Mutating a nanobody against a Halioglobus DUF4440 protein

The target is a DUF4440 domain-containing protein from Halioglobus sp.

Target sequence: MDQSHHKVLESQERELVSPDSRKNRSRIAELLADNFEEYGSSGKVFRKSDVLASLGSSVNYSLTDFSFRDIAKGITLVKYRSQTEGQVALRSSIWVQSEGNWRLLHHQATVVPHAT

Starting nanobody binder, numbered sequentially: QVQLVESGGGLVQPGGSLRLSCVDSRSFLGYFNSNWYRQAPGKERELVAALRLDGSTKYADSVKGRFTISRDNAKNTVYLQMRDLKPEDTAVYYCNLFNPTGLVTFPWGQGTQVTVSS

The predicted pose of the binder on its target:
Amino acid sequence: MDQSHHKVLESQERELVSPDSRKNRSRIAELLADNFEEYGSSGKVFRKSDVLASLGSSVNYSLTDFSFRDIAKGITLVKYRSQTEGQVALRSSIWVQSEGNWRLLHHQATVVPHAT
Amino acid sequence: QVQLVESGGGLVQPGGSLRLSCVDSRSFLGYFNSNWYRQAPGKERELVAALRLDGSTKYADSVKGRFTISRDNAKNTVYLQMRDLKPEDTAVYYCNLFNPTGLVTFPWGQGTQVTVSS
Repeated sequence: MDQSHHKVLESQERELVSPDSRKNRSRIAELLADNFEEYGSSGKVFRKSDVLASLGSSVNYSLTDFSFRDIAKGITLVKYRSQTEGQVALRSSIWVQSEGNWRLLHHQATVVPHAT
Repeated sequence: QVQLVESGGGLVQPGGSLRLSCVDSRSFLGYFNSNWYRQAPGKERELVAALRLDGSTKYADSVKGRFTISRDNAKNTVYLQMRDLKPEDTAVYYCNLFNPTGLVTFPWGQGTQVTVSS
């Protein structure tokens, strides 16, 4: 299959939530931009240090329906669906390329209204 | 680091009641779903009750009508009120915060033991 950056970005999204990958603090830190921000559903803003402080724990997500929009050279919007513990969210991420590496700049998601 | 401390477990007779508490020293309760789980010996940890940010709740079928989850954000505490306890409810009970939308996750605490026996 091709070597497009879209497949790299999907793999990196999966790394960020994977229990095994989250055991590697150095790798997770490489995937996050220094000025990374996440807008939480409560309105709280989380930063790179918050994610790194949470390593040692994880949640098993089912990630599906990936789509990609290249906004500019080295800037890609990634969208996908996640499901875990009976909750579904539609997610968006902005990835930026720096020094040959893709780093997550921004993440947020909208919870799909409660389903049984 | 987020630290969640469970308490309130103990030995009770069938039909008895207990109220479990979970204190979050870093005050994250208002920003995430609050869940109670349990793990009996030799079994996988299972979700018992969830209190979501929108105020909706979810309960395992085995505890519906007997258990109630609630939260007091001012005290940074989530509760599990257990009534009509049965031997099958014997387990270590854990609370945790659940982030349905993002990358921040939370380590498990030590849990609190609930033992229901005659």

All structures here are computed, and each reported effect is a prediction rather than a measurement.

1. Q: Is Tyr31→Asn/Leu103→Ala likely to improve, impair or maintain binding? A: It likely impairs it severely. In the parent, here the starting binder, Tyr31 of CDR1 rests on target Ser42 and Lys44, and Leu103 of CDR3 on target Leu16 and Val51. The mutant cannot be placed reliably, so its contacts are unknown, but both smaller side chains plausibly give up useful packing.

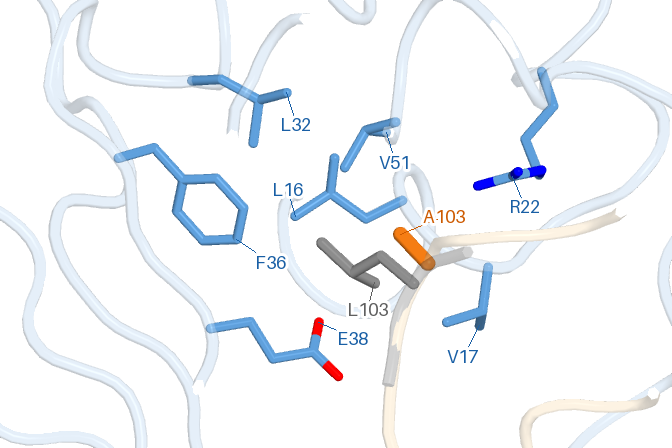
Leu103→Ala near target Leu16, Arg22 and Val51, with the old side chain gray, the new one orange and target residues blue. Here and below, any dashes link polar atoms that lie close in one sampled model; the text follows the consensus of the predictions, so the two can differ.

2. Q: Does Asn99→Lys/Thr101→Ser/Thr105→Val reduce the binder's affinity? A: Yes, predicted affinity decreases. In the parent's CDR3, the backbone of Asn99 hydrogen-bonds to target Tyr61, and that of Thr101 to target Arg91 and His107. Thr105 bonds to target Arg22, Ser54 and Ser57. Valine lacks its hydroxyl and lysine adds charge, but with no dependable model of this complex, the cause stays open.

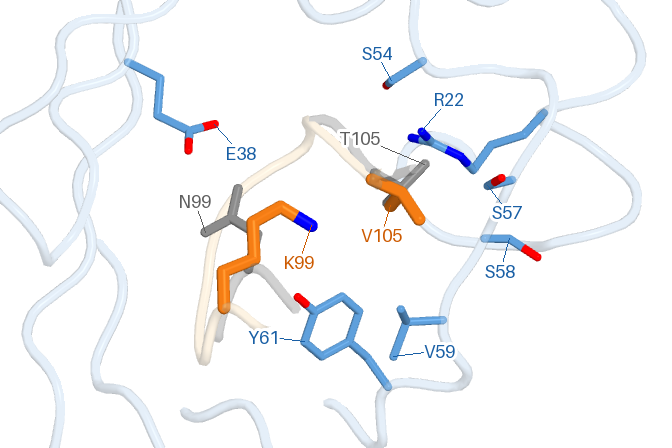
Thr105→Val and Asn99→Lys near target Arg22, Ser57 and Tyr61.

3. Q: Is Phe32→Lys/Pro100→Met a weaker or stronger partner for the target? A: Weaker, the prediction suggests. Binder Phe32 lies against target Phe46, and Pro100 against target Gln87 and Val111. The mutant's position is uncertain. Losing an aromatic pairing could be costly, as could loosening CDR3 by removing proline's ring.

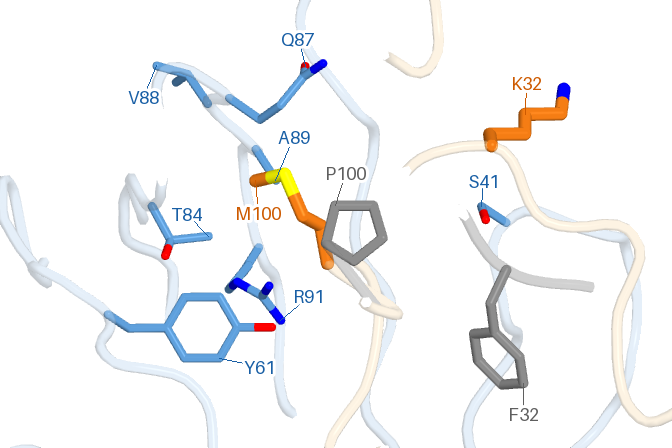
Pro100→Met and Phe32→Lys with target Tyr61, Gln87 and Arg91.

4. Q: Is Asn33→Ser/Leu103→Ser/Val104→Thr an upgrade over the parent? A: No, it is predicted to be a large downgrade. Binder Asn33 hydrogen-bonds to target Gln87, while Leu103 and Val104 together cover target Leu16, Phe46, Asp50 and Val51. No trustworthy arrangement emerges for the mutant, though two hydroxyls seem ill suited to that mostly hydrophobic surface.

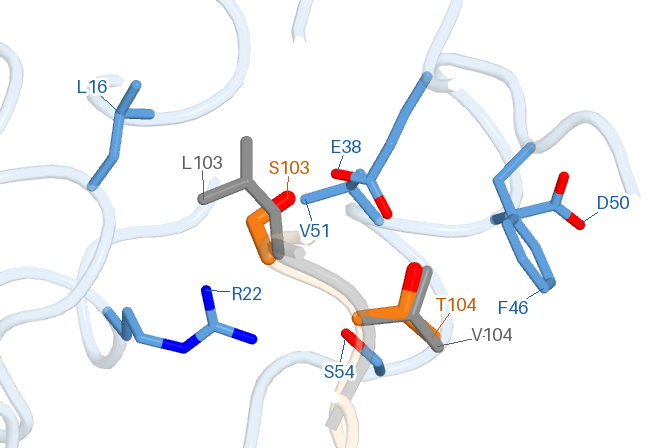
Leu103→Ser and Val104→Thr, overlaid on the parent's pose, near target Leu16, Phe46 and Val51.

5. Q: What would you expect Asn99→Arg/Pro100→Ser to do to binding, if anything? A: Probably weaken it. Arg99 finds no lasting partner. Ser100 takes over the backbone bond to target Tyr61 but gives up proline's contacts with target Gln87, Arg91 and Val111. Binder Asn33, Asn35 and Tyr37 also lose hydrogen bonds to target Gln87 and Glu85, which suggests that the nanobody shifts.

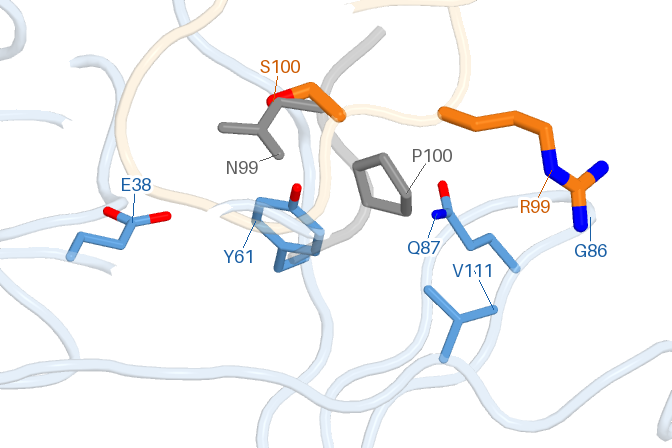
Pro100→Ser and Asn99→Arg near target Tyr61, Gln87 and Val111.

6. Q: Would you expect Arg52→Ser/Thr105→Gly to help the binder engage the target? A: No, it is expected to hinder engagement. Arg52 in CDR2 reaches target Gln87 and His114, whereas the short serine holds on to nothing. Gly105 keeps only a backbone bond to target Ser54, dropping threonine's links to target Arg22, Ser57 and Ser58. Either truncation could explain the loss.

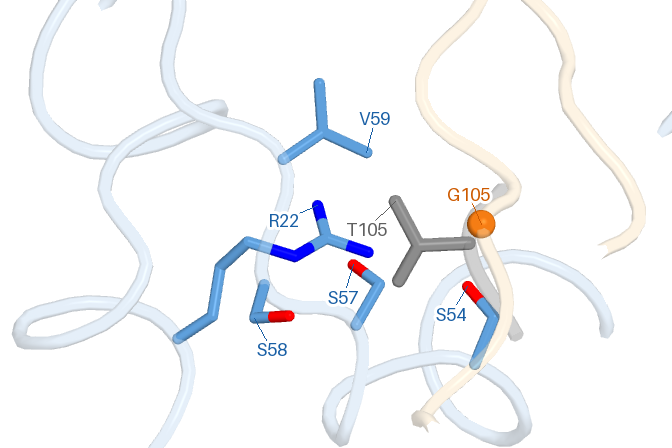
Thr105→Gly near target Arg22, Ser54 and Ser57.

7. Q: Is Phe98→Arg/Thr105→Asn likely to improve, impair or maintain binding? A: It likely improves it, and this mutant becomes the parent. Phe98 in CDR3 lies against target Val59, Thr84, Glu85 and Gln87. Arg98 still touches Val59 and forms a salt bridge with Glu85. Asn105 makes fewer hydrogen bonds than threonine, keeping the backbone link to target Ser54 and resting on target Ser57 and Val59. Pairing the acid with a positive charge is a plausible source of the gain, though neither mutation is tested alone.

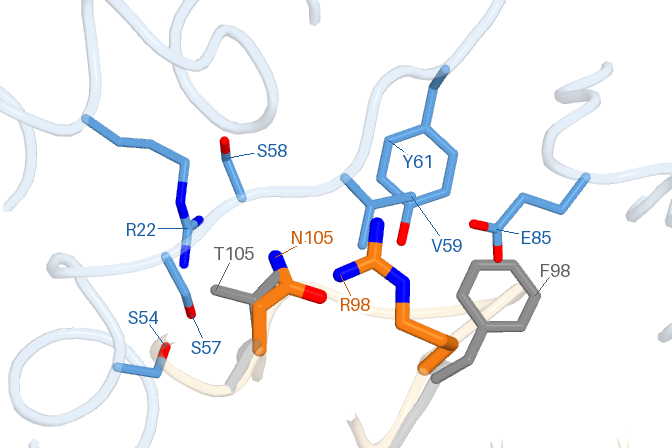
Thr105→Asn and Phe98→Arg near target Ser54, Val59 and Glu85.

8. Q: Does Leu103→Phe/Asn105→Leu reduce the binder's affinity? A: No, predicted affinity increases, and both mutations are carried forward. Phe103 keeps leucine's contacts with target Leu16 and Val51 and also reaches target Val17, Leu104 and His107, so the ring seems to fill this hydrophobic pocket more fully. Leu105 trades target Ser57 and Val59 for Arg22 and Tyr61, retaining the backbone bond to Ser54, and may contribute too.

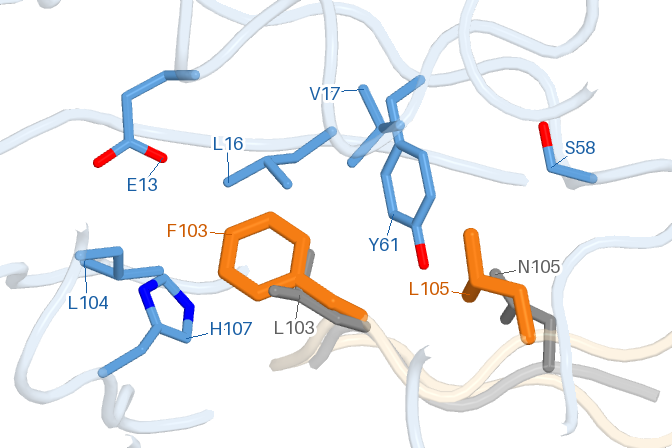
Leu103→Phe and Asn105→Leu near target Leu16, Val17, Tyr61 and Leu104.

9. Q: Is Arg52→Phe/Leu105→Gln a weaker or stronger partner? A: Apparently neither in the prediction, so the parent stays. Phe52 touches target Gln87, as arginine does, and adds target His114. Gln105 leaves target Tyr61 but hydrogen-bonds to target Arg22 and Ser57. Both sites may tolerate varied chemistry, or the two effects may cancel.

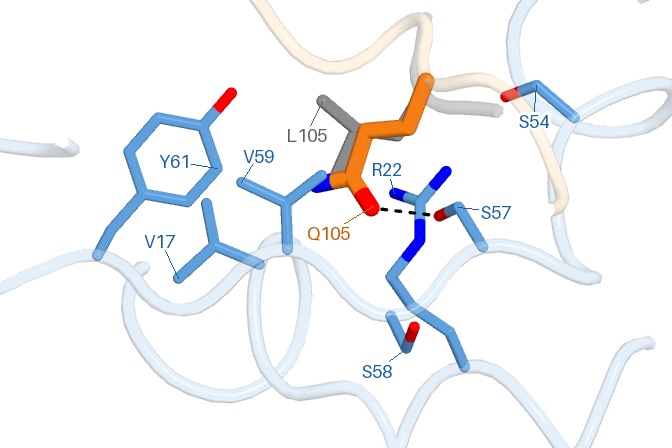
Leu105→Gln near target Arg22, Ser57 and Tyr61.

10. Q: Is Asn99→Thr/Thr101→Ser/Phe103→Leu an upgrade over the parent? A: No, it is a large predicted downgrade. Thr99 bonds to target Ser41 instead of Glu38, and Ser101 leaves target His107 and Ala109 to rest on Arg91. Leu103 touches target Leu16, Phe36 and Val51 but no longer Val17, Leu104 or His107. A less filled pocket may be responsible, although the three changes cannot be separated.

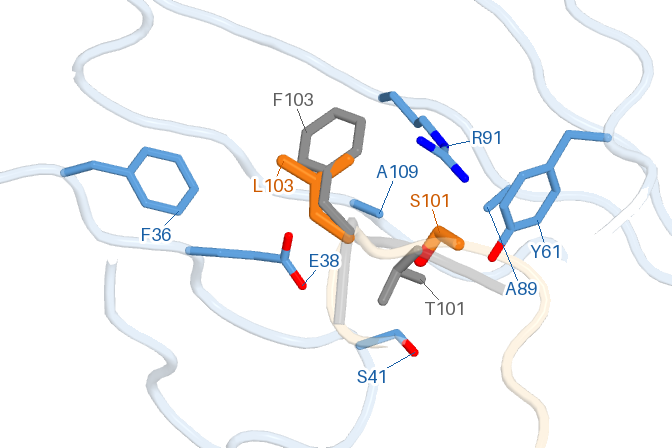
Phe103→Leu and Thr101→Ser near target Phe36, Glu38 and Arg91.

11. Q: What would you expect Asn99→Thr/Thr101→Ser/Leu105→Asn to do to binding? A: Probably strengthen it greatly, and this mutant is the new parent. Thr99 gives up bonds to target Glu38 and Tyr61 and settles on target Phe46. Ser101 now hydrogen-bonds to Glu38 and, through its backbone, to target Arg91. Asn105 exchanges leucine's packing on target Arg22 and Tyr61 for bonds to target Gly56 and Ser58, still holding Ser54. Binder Leu47 and Arg52 gain contacts with target Glu85, and Leu53 with target Ser41. Mutant 10 shares two of these mutations, so their value seems to depend on having Phe103, Asn105 or both.

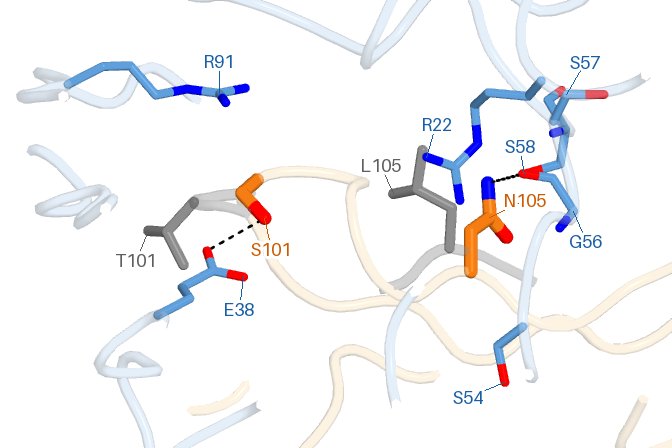
Leu105→Asn and Thr101→Ser near target Glu38, Gly56, Ser58 and Arg91.

12. Q: Would you expect Thr99→Met/Phe103→Met to help the binder engage the target? A: No, it is predicted to hinder engagement badly. Met99 leaves target Phe46 for Tyr61, Thr84 and Gln87. Met103 stays in the pocket but swaps target Val17 and Phe36 for Glu38 and Val51. The new contacts of binder Leu47, Arg52 and Leu53 disappear, so the flexible methionines may seat CDR3 differently.

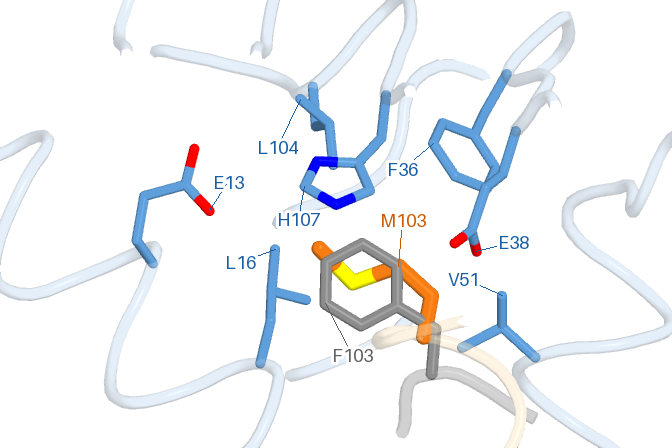
Phe103→Met near target Leu16, Phe36 and Leu104.

13. Q: Is Asn35→Leu/Thr99→Asn likely to improve, impair or maintain binding? A: It likely impairs it sharply. Binder Asn35 only grazes target Glu85, and leucine makes no stable contact. Asn99 bonds to target Ser41 and Tyr61 but abandons Phe46, while binder Leu47 and Arg52 lose Glu85. Threonine's packing may matter more here than asparagine's bonds, or Leu35 may be a poor neighbor for the acid.

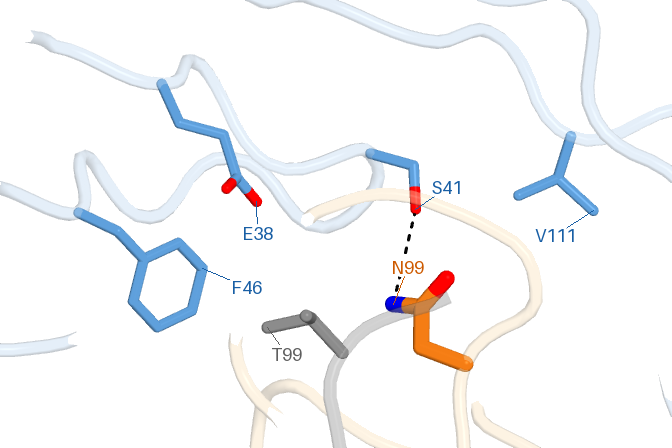
Thr99→Asn near target Ser41 and Phe46.

14. Q: Does Gly30→Asn/Asn105→Asp reduce the binder's affinity? A: Yes, predicted affinity falls steeply. Position 30 in CDR1 hardly meets target Ser42 with either residue. Asp105 keeps the backbone bond to target Ser54 and gains one to target Tyr61, but loses Gly56 and Ser58. Unlike an amide, a carboxylate cannot donate a hydrogen bond, which may explain this. Replacing glycine could also strain CDR1.

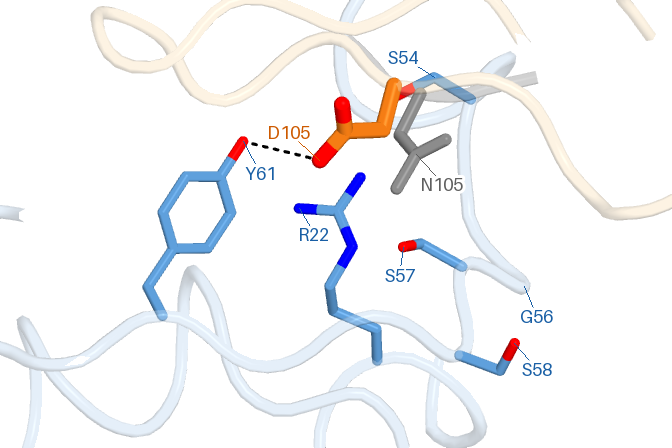
Asn105→Asp near target Gly56, Ser58 and Tyr61.

15. Q: Is Gly30→Leu/Arg98→Val a weaker or stronger partner? A: Weaker, by prediction. Leu30, like glycine, only skims target Ser42. Val98 loses the salt bridge to target Glu85 and the packing on Val59, and binder Tyr37 lets go of Glu85 as well. This fits a need for a long, positive side chain at 98, though the glycine's loss may share the blame.

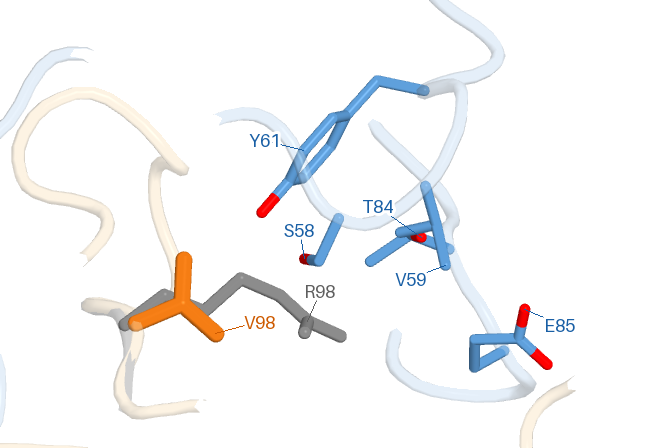
Arg98→Val near target Val59 and Glu85.

16. Q: Is Pro100→Ile/Phe103→Val an upgrade over the parent? A: No, it is a predicted downgrade. Ile100 preserves proline's contacts with target Tyr61 and Val111. Val103 keeps the backbone bond to target Arg22 but leans only on Val51, leaving target Leu16, Val17, Phe36, Leu104 and His107. The vacated pocket is the likelier cause.

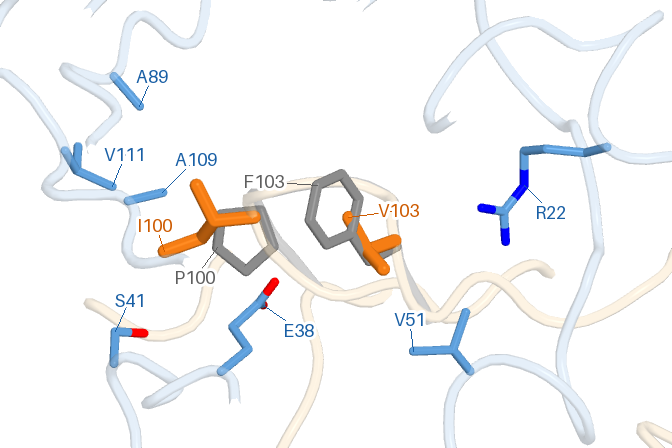
Phe103→Val and Pro100→Ile near target Arg22, Val51 and Val111.

The best design is mutant 11, with far better predicted binding than the start and a confidently modelled interface. Its changes, all in CDR3, are Phe98→Arg/Asn99→Thr/Thr101→Ser/Leu103→Phe/Thr105→Asn.

Final sequence: QVQLVESGGGLVQPGGSLRLSCVDSRSFLGYFNSNWYRQAPGKERELVAALRLDGSTKYADSVKGRFTISRDNAKNTVYLQMRDLKPEDTAVYYCNLRTPSGFVNFPWGQGTQVTVSS

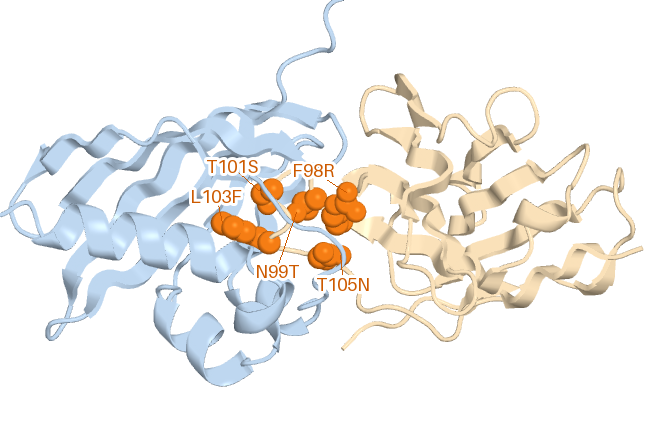
The final complex, with the target pale blue, the binder pale orange and side chains that differ from the start as orange spheres.

The predictions favor a binder that grips this target mainly through CDR3. They favor an aromatic ring at binder position 103, filling the pocket of target Leu16, Val17, Phe36, Leu104 and His107, and arginine at 98, pairing with target Glu85 alongside binder Tyr37. Binder Phe32, Thr99 and Val104 cover target Phe46. Position 105 accepts several side chains, but the best combination has a neutral amide bonding to the target's Ser54–Ser58 loop, with Ser101 bonding to target Glu38 and Pro100 retained.

Mutants fare worse when they shrink Phe103 or make it flexible, put long side chains at 99 or an acid at 105, or replace Gly30 or Pro100. Since every mutation is tested in company, these preferences are best read as applying to combinations.